Nanobody design against a tetratricopeptide repeat protein

A valine near the end of a helix lies at the heart of this site on the Tetratrico peptide repeat group 5 domain-containing protein from Exiguobacterium. Acidic residues precede it along the helix, and a loop bearing a proline and an aspartate follows.

Target sequence: MTHATLEQVTTLRQSKQYEQAKQMMRELLETDRTNPYYHFQMAWCFDNLGEEQAAVPHYEFAIANGLDTRFLTDAFIGLGSTYRALGQYAAAHDTFTEGLVRFPDSTGLKTFLALTLFNLKQHEEAMQQLLDVITTMTPDSDVHTYRQALRYYRDHLHDVSKT

Starting nanobody (VHH): QVQLVETGGGLVQPGGSLRLSCTASGFPVSDSSMYWVRQAPGKGLEWLSGILPRSNLKSYARSVKGRFTISRDNAKNTLYLQMNSLQPDDTAVYFCVKVDSNRETGDYFPYWGQGTQVTVSS

In silico complex, binder last:
């Protein structure tokens, strides 16, 4: 029953029927008001509708109340991106950084943090995150050939005198 | 072998300050994702503050922002938590955590210290 309803919500969101998905999630949440996964899904529905301010408390509840580790990276990306969309760049930065500290291999969190660092005018830190991402992903032939040099500049971004 | 040893806890009066230390061995703190959590009596774990590898990027939980400061000393291989304006609600066991993870296998290995007790009481 509940599993079938959650599959329906996913299908509705995938077909862009966001108001119907939101209403279904509201009804599920009434049956289990402290369920962190329902709050996480509710937050996604609000984000799909561009209702970012309403999404925030649902993401925060899910993260603080035992959302399964499988979804935590997505929850941090969602919350941080929601804050960034609201122009709350300091809150986005804090959200992405917490997520990345907990999930240090997440290239998604690094990339969204880099975008936020750009908004905050912390360009050196943004470049460091992006160079780390590009040197750790599946190798492209050109990037892989220069991986050691790029990692050196990741950590010494201002050094331009190397021969 | 990864080891984390927390020190610096103790009894302090409300409004007081403490600095917790987490001395690491088996890995450089400069290259590691590390954070502090606490567990108050009868409560779950509360994430407090973390610091990213190879940068000064930090994050704080809303409950401690402005009162707590995370830092590291790479030469001493030690992570710190400076705690100011302590209140009875801050009474807890404080843990230092290091995370190892592998994106390709999905492995996630948090390493915990043994914790240090902080008690804020008159």
């Amino acid at each position: 029953m509940t599993h079938a309803t959650l599959e329906q919500v996913t299908t509705l969101r995938q077909s862009k029927q966001y108001e119907q998905a939101k209403q279904m999630m509201r009804e599920l949440l009434e049956t289990d008001r402290t369920n962190p996964y329902y709050h996480f899904q509710m937050a996604w529905c609000f984000d799909n509708l561009g209702e970012e301010q309403a999404a925030v408390p649902h993401y925060e509840f899910a993260i603080a109340n035992g959302l399964d580790t499988r979804f935590l990276t997505d929850a941090f990306i969602g919350l941080g991106s929601t804050y960034r969309a609201l122009g709350q760049y300091a809150a986005a930065h804090d959200t992405f950084t917490e997520g990345l500290v907990r999930f240090p291999d997440s290239t998604g969190l690094k990339t969204f943090l880099a975008l936020t660092l750009f908004n905050l005018k912390q360009h050196e830190e943004a470049m460091q995150q992006l160079l780390d991402v590009i040197t750790t992903m599946t190798p492209d032939s050109d990037v892989h050939t220069y991986r050691q040099a790029l990692r050196y500049y990741r950590d010494h971004l201002h050094d331009v005198s190397k021969t | 072998q990864v080891q984390l040893v927390e020190t610096g806890g103790g009894l302090v009066q409300p409004g007081g300050s403490l600095r917790l230390s987490c001395t690491a061995s088996g890995f450089p703190v400069s290259d590691s994702s590390m954070y502090w959590v606490r567990q108050a009596p009868g409560k779950g774990l509360e994430w407090l503050s973390g610091i990213l590898p190879r940068s000064n990027l930090k994050s704080y939980a809303r409950s401690v922002k402005g009162r707590f400061t995370i830092s590291r000393d790479n030469a001493k291989n030690t992570l710190y938590l400076q705690m100011n304006s302590l209140q009875p609600d801050d009474t807890a066991v404080y843990f230092c955590v290091k995370v190892d993870s592998n994106r390709e296998t999905g492995d996630y290995f948090p390493y915990w210290g043994q914790g240090t007790q902080v008690t804020v009481s008159s």

None of these binders has been made or assayed, so all structures and outcomes are computed. Numbering is sequential along each chain. Every change is made in the reference, the best binder so far, which is initially the starting nanobody.

Trial 1. Binder S33, in CDR1, hydrogen-bonds to the backbone of target V101 and touches V101 and P104. Binder R54, in CDR2, forms a salt bridge with target D132 but lies near the like charge of target R154. What do S33G and R54Y do together?

Prediction: They are predicted to diminish binding greatly, leaving no reliable pose. Both remove polar contacts, but this trial cannot separate their effects.

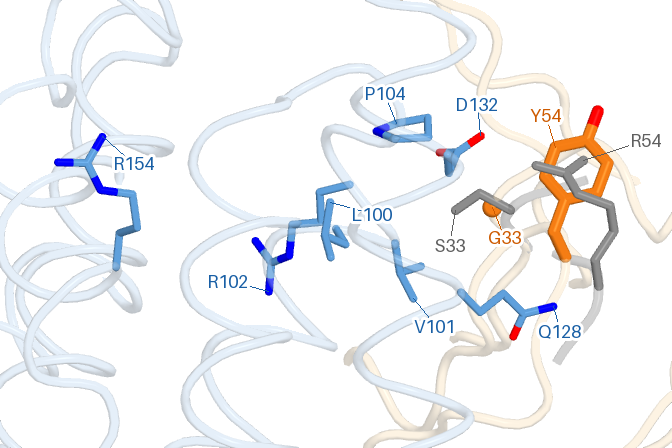
S33G and R54Y near target V101, P104, D132 and R154, with old side chains gray, new ones orange and target residues blue. Dashes in these pictures mark polar contacts in a single prediction; the description keeps to bonds found in a majority of the models.

Trial 2. In CDR3, the backbones of binder N102 and R103 hydrogen-bond to target D105, which R103 also rests against. What follows from N102D with R103E?

Prediction: This is a far poorer predicted binder. The new carboxylates probably repel the target's aspartate.

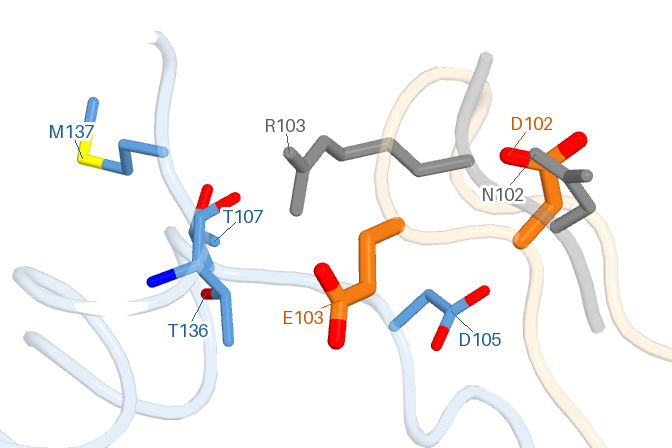
N102D and R103E, overlaid on the reference pose, near target D105, T107 and M137.

Trial 3. Binder S101, also in CDR3, hydrogen-bonds to target D105. How does S101R fare?

Prediction: It is predicted to destabilize the complex severely. Arginine's charge complements aspartate, so the difficulty may lie in fitting its broad tip into this interface.

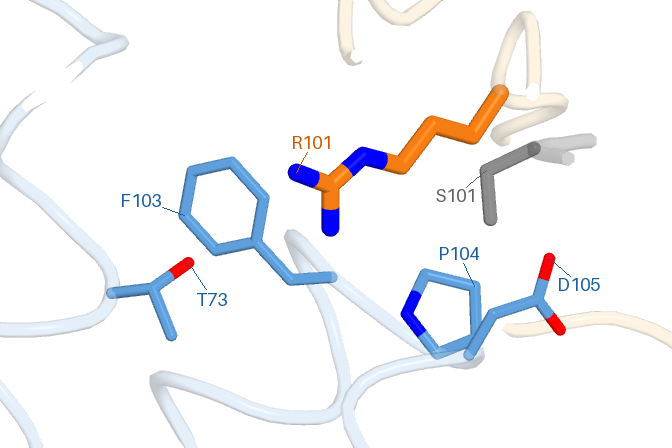
S101R near target F103, P104 and D105.

Trial 4. Binder Y35, in CDR1, lies against target V101 and R102, while K58 in CDR2 grazes target H93, D94 and T97. What happens with Y35N and K58Q?

Prediction: The variant is predicted to bind much worse. Losing the aromatic cover over V101 is a plausible cause, though neither change is tried alone.

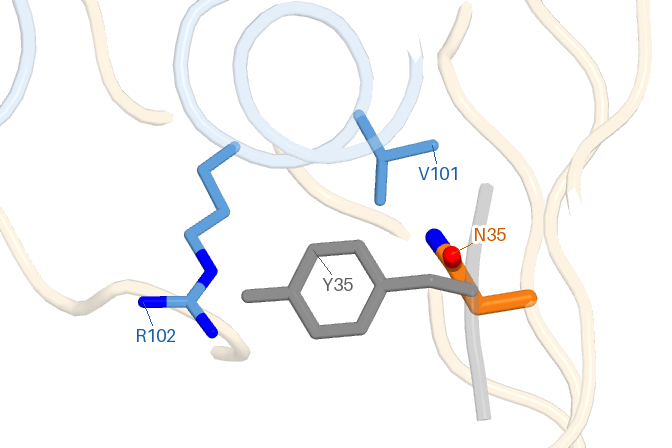
Y35N beside target V101 and R102.

Trial 5. Binder I51, in CDR2, scarcely reaches target V101, and V99 in CDR3 sits against target P104. What is the effect of I51Y with V99Y?

Prediction: The pair is predicted to be very harmful. Either ring may be too large for the space it inherits.

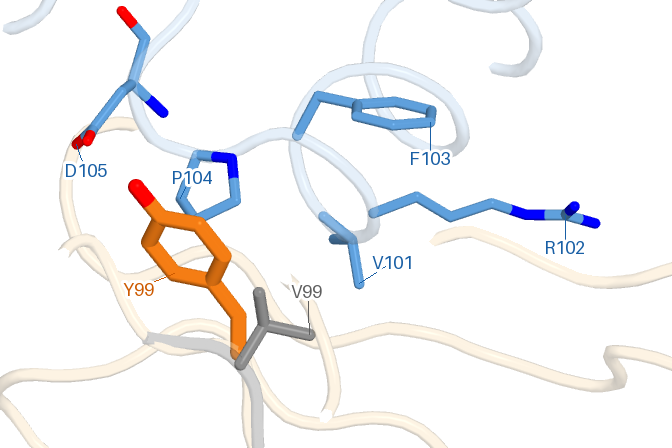
V99Y, overlaid on the reference pose, near target V101, R102 and P104.

Trial 6. Binder L52, in CDR2, contacts T97, L100 and V101 on the target helix. Does L52V alter the outcome?

Prediction: It is predicted to be harmless but brings no clear gain, so the reference stays. V52 keeps L100 and V101 and loses T97. The pose shifts: binder P53 meets target P104, binder L57 meets target L113, and binder S101 hydrogen-bonds to the backbone of target R102. Meanwhile, binder S33 stops pressing on V101 and P104, and binder Y35 leaves R102. The gains and losses seem to cancel.

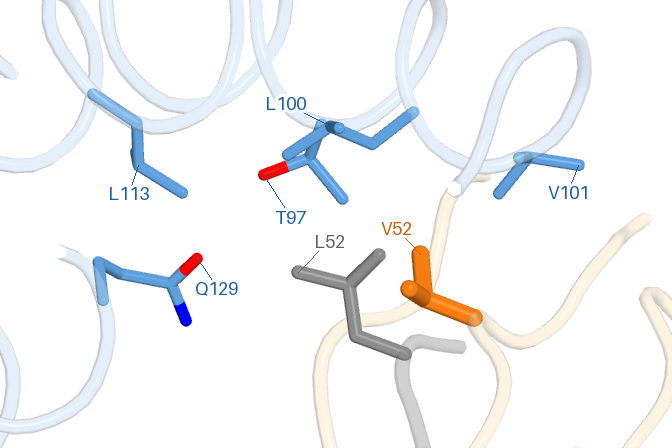
L52V among target T97, L100, V101 and L113.

Trial 7. Binder M34, in CDR1, brushes target V101, and binder R54 pairs with target D132. How do M34F and R54D compare?

Prediction: Together they are predicted to diminish binding sharply. Aspartate would repel D132, and phenylalanine could disturb the packing beneath CDR1.

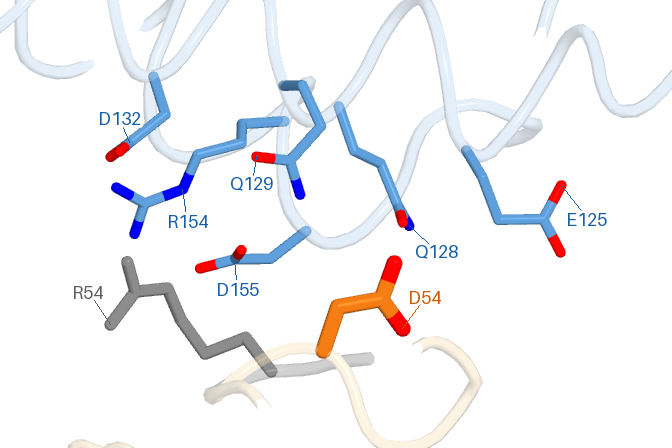
R54D, overlaid on the reference pose, near target Q128, D132 and R154.

Trial 8. Binder S33 touches target V101 and P104 and hydrogen-bonds to the V101 backbone. What does S33G do alone?

Prediction: A much poorer predicted binder results. Glycine has no side chain for those contacts, and apparently nothing in this variant compensates.

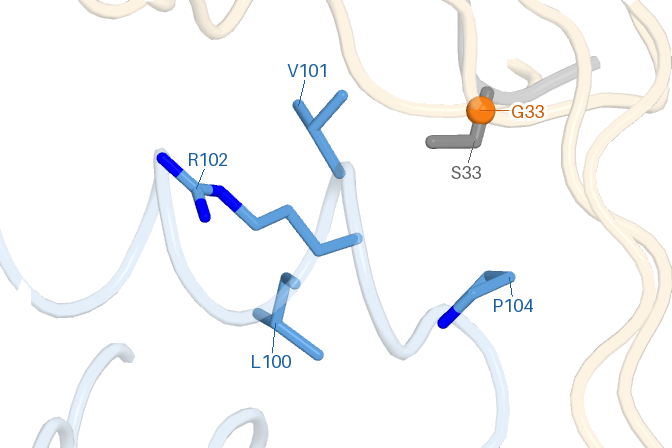
S33G beside target L100, V101 and P104.

Trial 9. Binder V99 rests on the ring of target P104. What comes of V99I?

Prediction: It is predicted to destabilize the complex greatly. Isoleucine adds just one carbon, which suggests there is little spare room here.

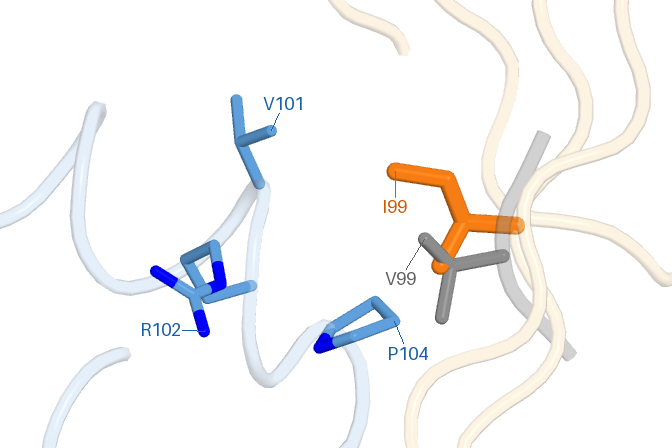
V99I near target V101, R102 and P104.

Trial 10. The small binder residue S33 lies against target V101 and P104. How does S33F perform?

Prediction: It is predicted to bind far worse. The phenyl ring cannot replace serine's hydrogen bond and probably crowds the end of the helix.

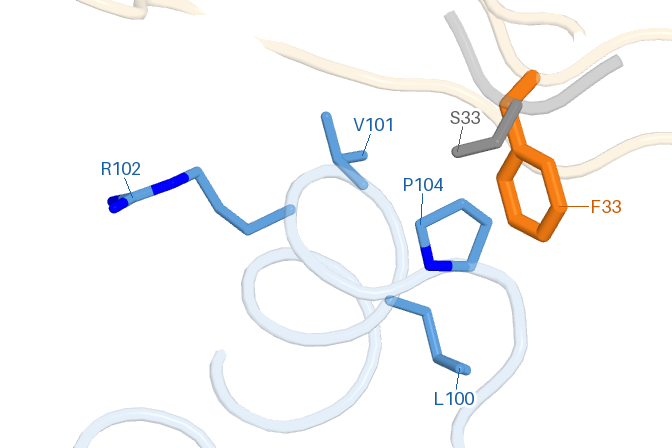
S33F beside target L100, V101 and P104.

Trial 11. Binder R54 pairs with target D132, and binder R103 contacts target D105. What happens with R54K and R103K?

Prediction: The pair is predicted to be highly harmful. Charge is preserved, so arginine's reach or shape may matter at one or both positions.

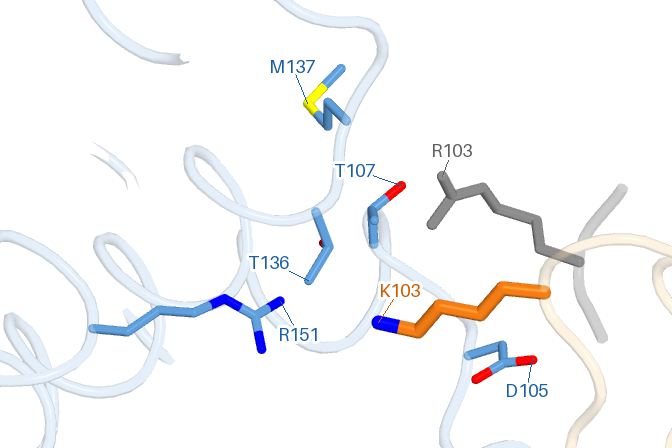
R103K, overlaid on the reference pose, near target D105, T107 and M137.

Trial 12. Binder S101 offers its hydroxyl to target D105. What does S101L do?

Prediction: Leucine is predicted to diminish binding steeply. A nonpolar side chain likely leaves the carboxylate short of a partner.

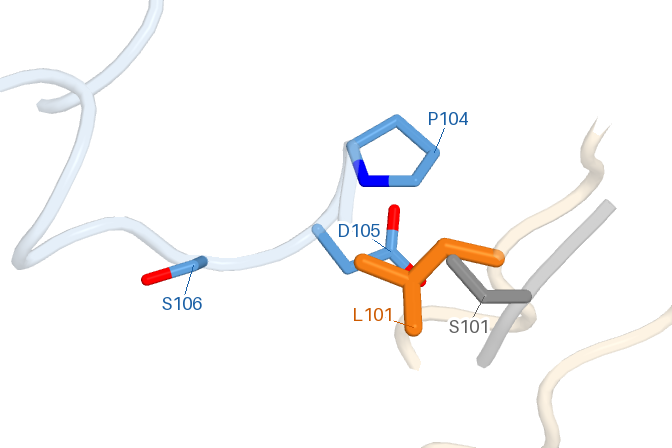
S101L, overlaid on the reference pose, near target P104, D105 and S106.

Trial 13. Binder S59, in CDR2, hydrogen-bonds to the backbone of target D94 and nestles among D94, T97 and E98. How does S59N fare?

Prediction: It gives a far poorer predicted binder. Asparagine can form hydrogen bonds, but may be too large to sit so close to the helix.

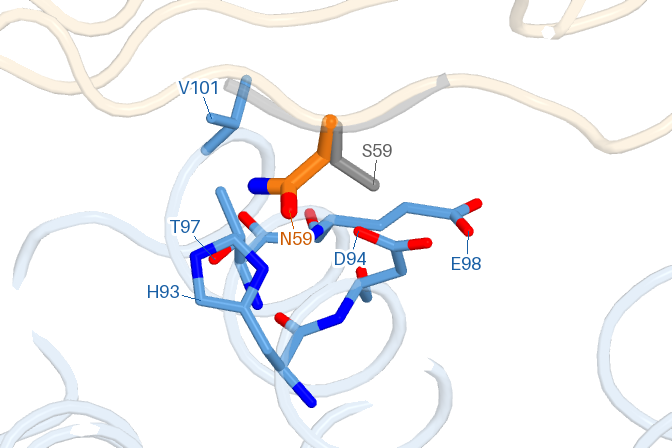
S59N, overlaid on the reference pose, near target D94, T97 and E98.

Trial 14. What if S59L replaces the same serine, beside target D94, T97 and E98?

Prediction: This is predicted to destabilize the complex strongly. Leucine lacks the hydroxyl and probably pushes the surfaces apart.

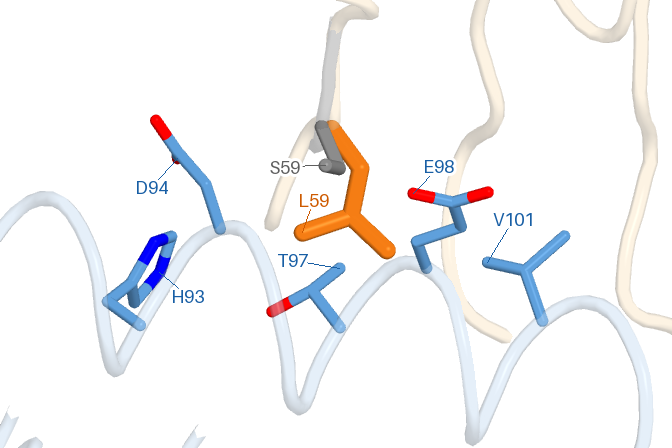
S59L, overlaid on the reference pose, near target D94, T97 and E98.

Trial 15. Binder S33 hydrogen-bonds to the backbone of target V101, and binder S101 to target D105. What do S33G and S101K do together?

Prediction: They are predicted to boost binding greatly, and both enter the new reference. K101 forms a salt bridge with D105, while G33 only skims V101. Binder Y108 gains contact with target P104 and a hydrogen bond to D105, and binder R54 is no longer close to target R154. In exchange, binder Y35 loses target R102, and binder N102 loses its backbone bond to D105.

Since S33G alone is predicted to be very harmful, the lysine evidently makes the difference in that background. Its slender chain may reach D105 more easily than arginine, or glycine may let the binder settle to accommodate it. S101K is never tried alone, so whether it needs G33 is unknown.

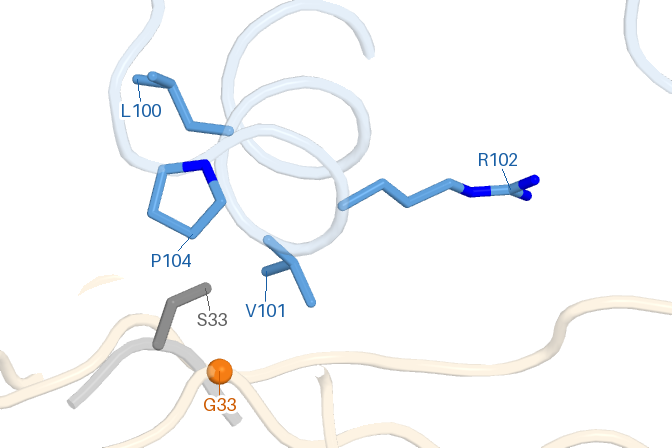
S33G near target L100, V101, R102 and P104.

Trial 16. In the reference carrying G33 and K101, binder L52 still touches target T97, L100 and V101. What does L52V do here?

Prediction: The variant is predicted to bind better and becomes the reference. V52 again keeps L100 and V101 while giving up T97. Binder P53 gains contact with target P104 as binder V99 loses it. The shorter side chain may let CDR2 draw closer, and with S33 already gone there may be less to lose than in trial 6.

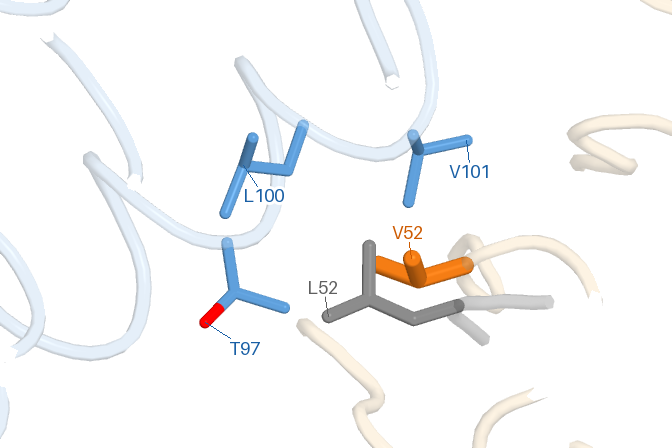
L52V beside target T97, L100 and V101.

Trial 17. Binder S59 still hydrogen-bonds to the backbone of target D94 and touches D94, T97 and E98. What follows from S59R?

Prediction: It is predicted to be very harmful, with no dependable pose, and is not kept. Despite the acidic neighbors, size seems to be the obstacle, as with asparagine and leucine.

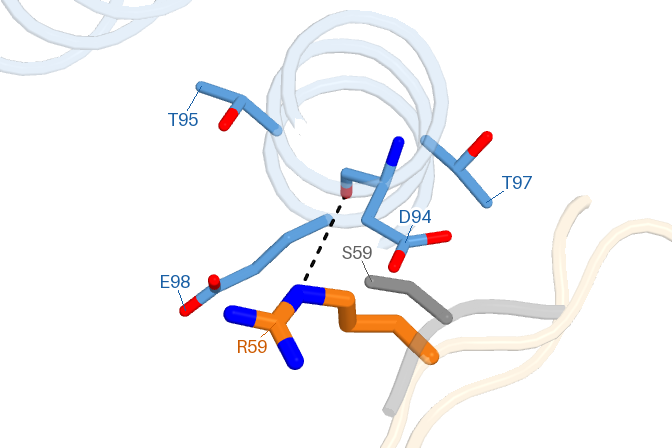
S59R near target D94, T97 and E98.

The best design overall comes from trial 16 and carries S33G, L52V and S101K. It is a far better predicted binder than the start, although confidence in its modelled interface is only moderate.

Final sequence: QVQLVETGGGLVQPGGSLRLSCTASGFPVSDSGMYWVRQAPGKGLEWLSGIVPRSNLKSYARSVKGRFTISRDNAKNTLYLQMNSLQPDDTAVYFCVKVDKNRETGDYFPYWGQGTQVTVSS

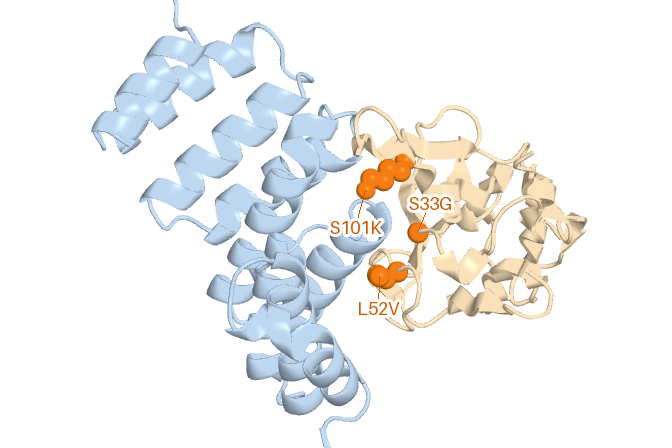
The final complex, with the target pale blue, the binder pale orange and side chains that differ from the start as orange spheres.

What does this target want from a binder? The predictions favor a close-fitting nonpolar center, with binder Y35 and V52 over target V101, V52 also on L100, and binder P53 and Y108 on target P104. Binder V99 lies against target R102, and framework W47 against target E98. Around this center they favor positive partners for the target's acids: binder K101 for D105, in company with G33, and framework R62 and K65 for E60 and D94. The roles of W47, P53, R62, K65 and Y108 rest on modelled contacts alone, since no trial changes them.

The predictions also favor a small, hydrogen-bonding serine at binder position 59. They disfavor added bulk at 33, 59 and 99, and leucine or arginine as lone changes at 101. Less certainly, because the changes come in pairs, they disfavor replacing Y35 or R54 and placing acids near target D105. Context matters too, as both S33G and L52V fare differently depending on the changes that accompany them.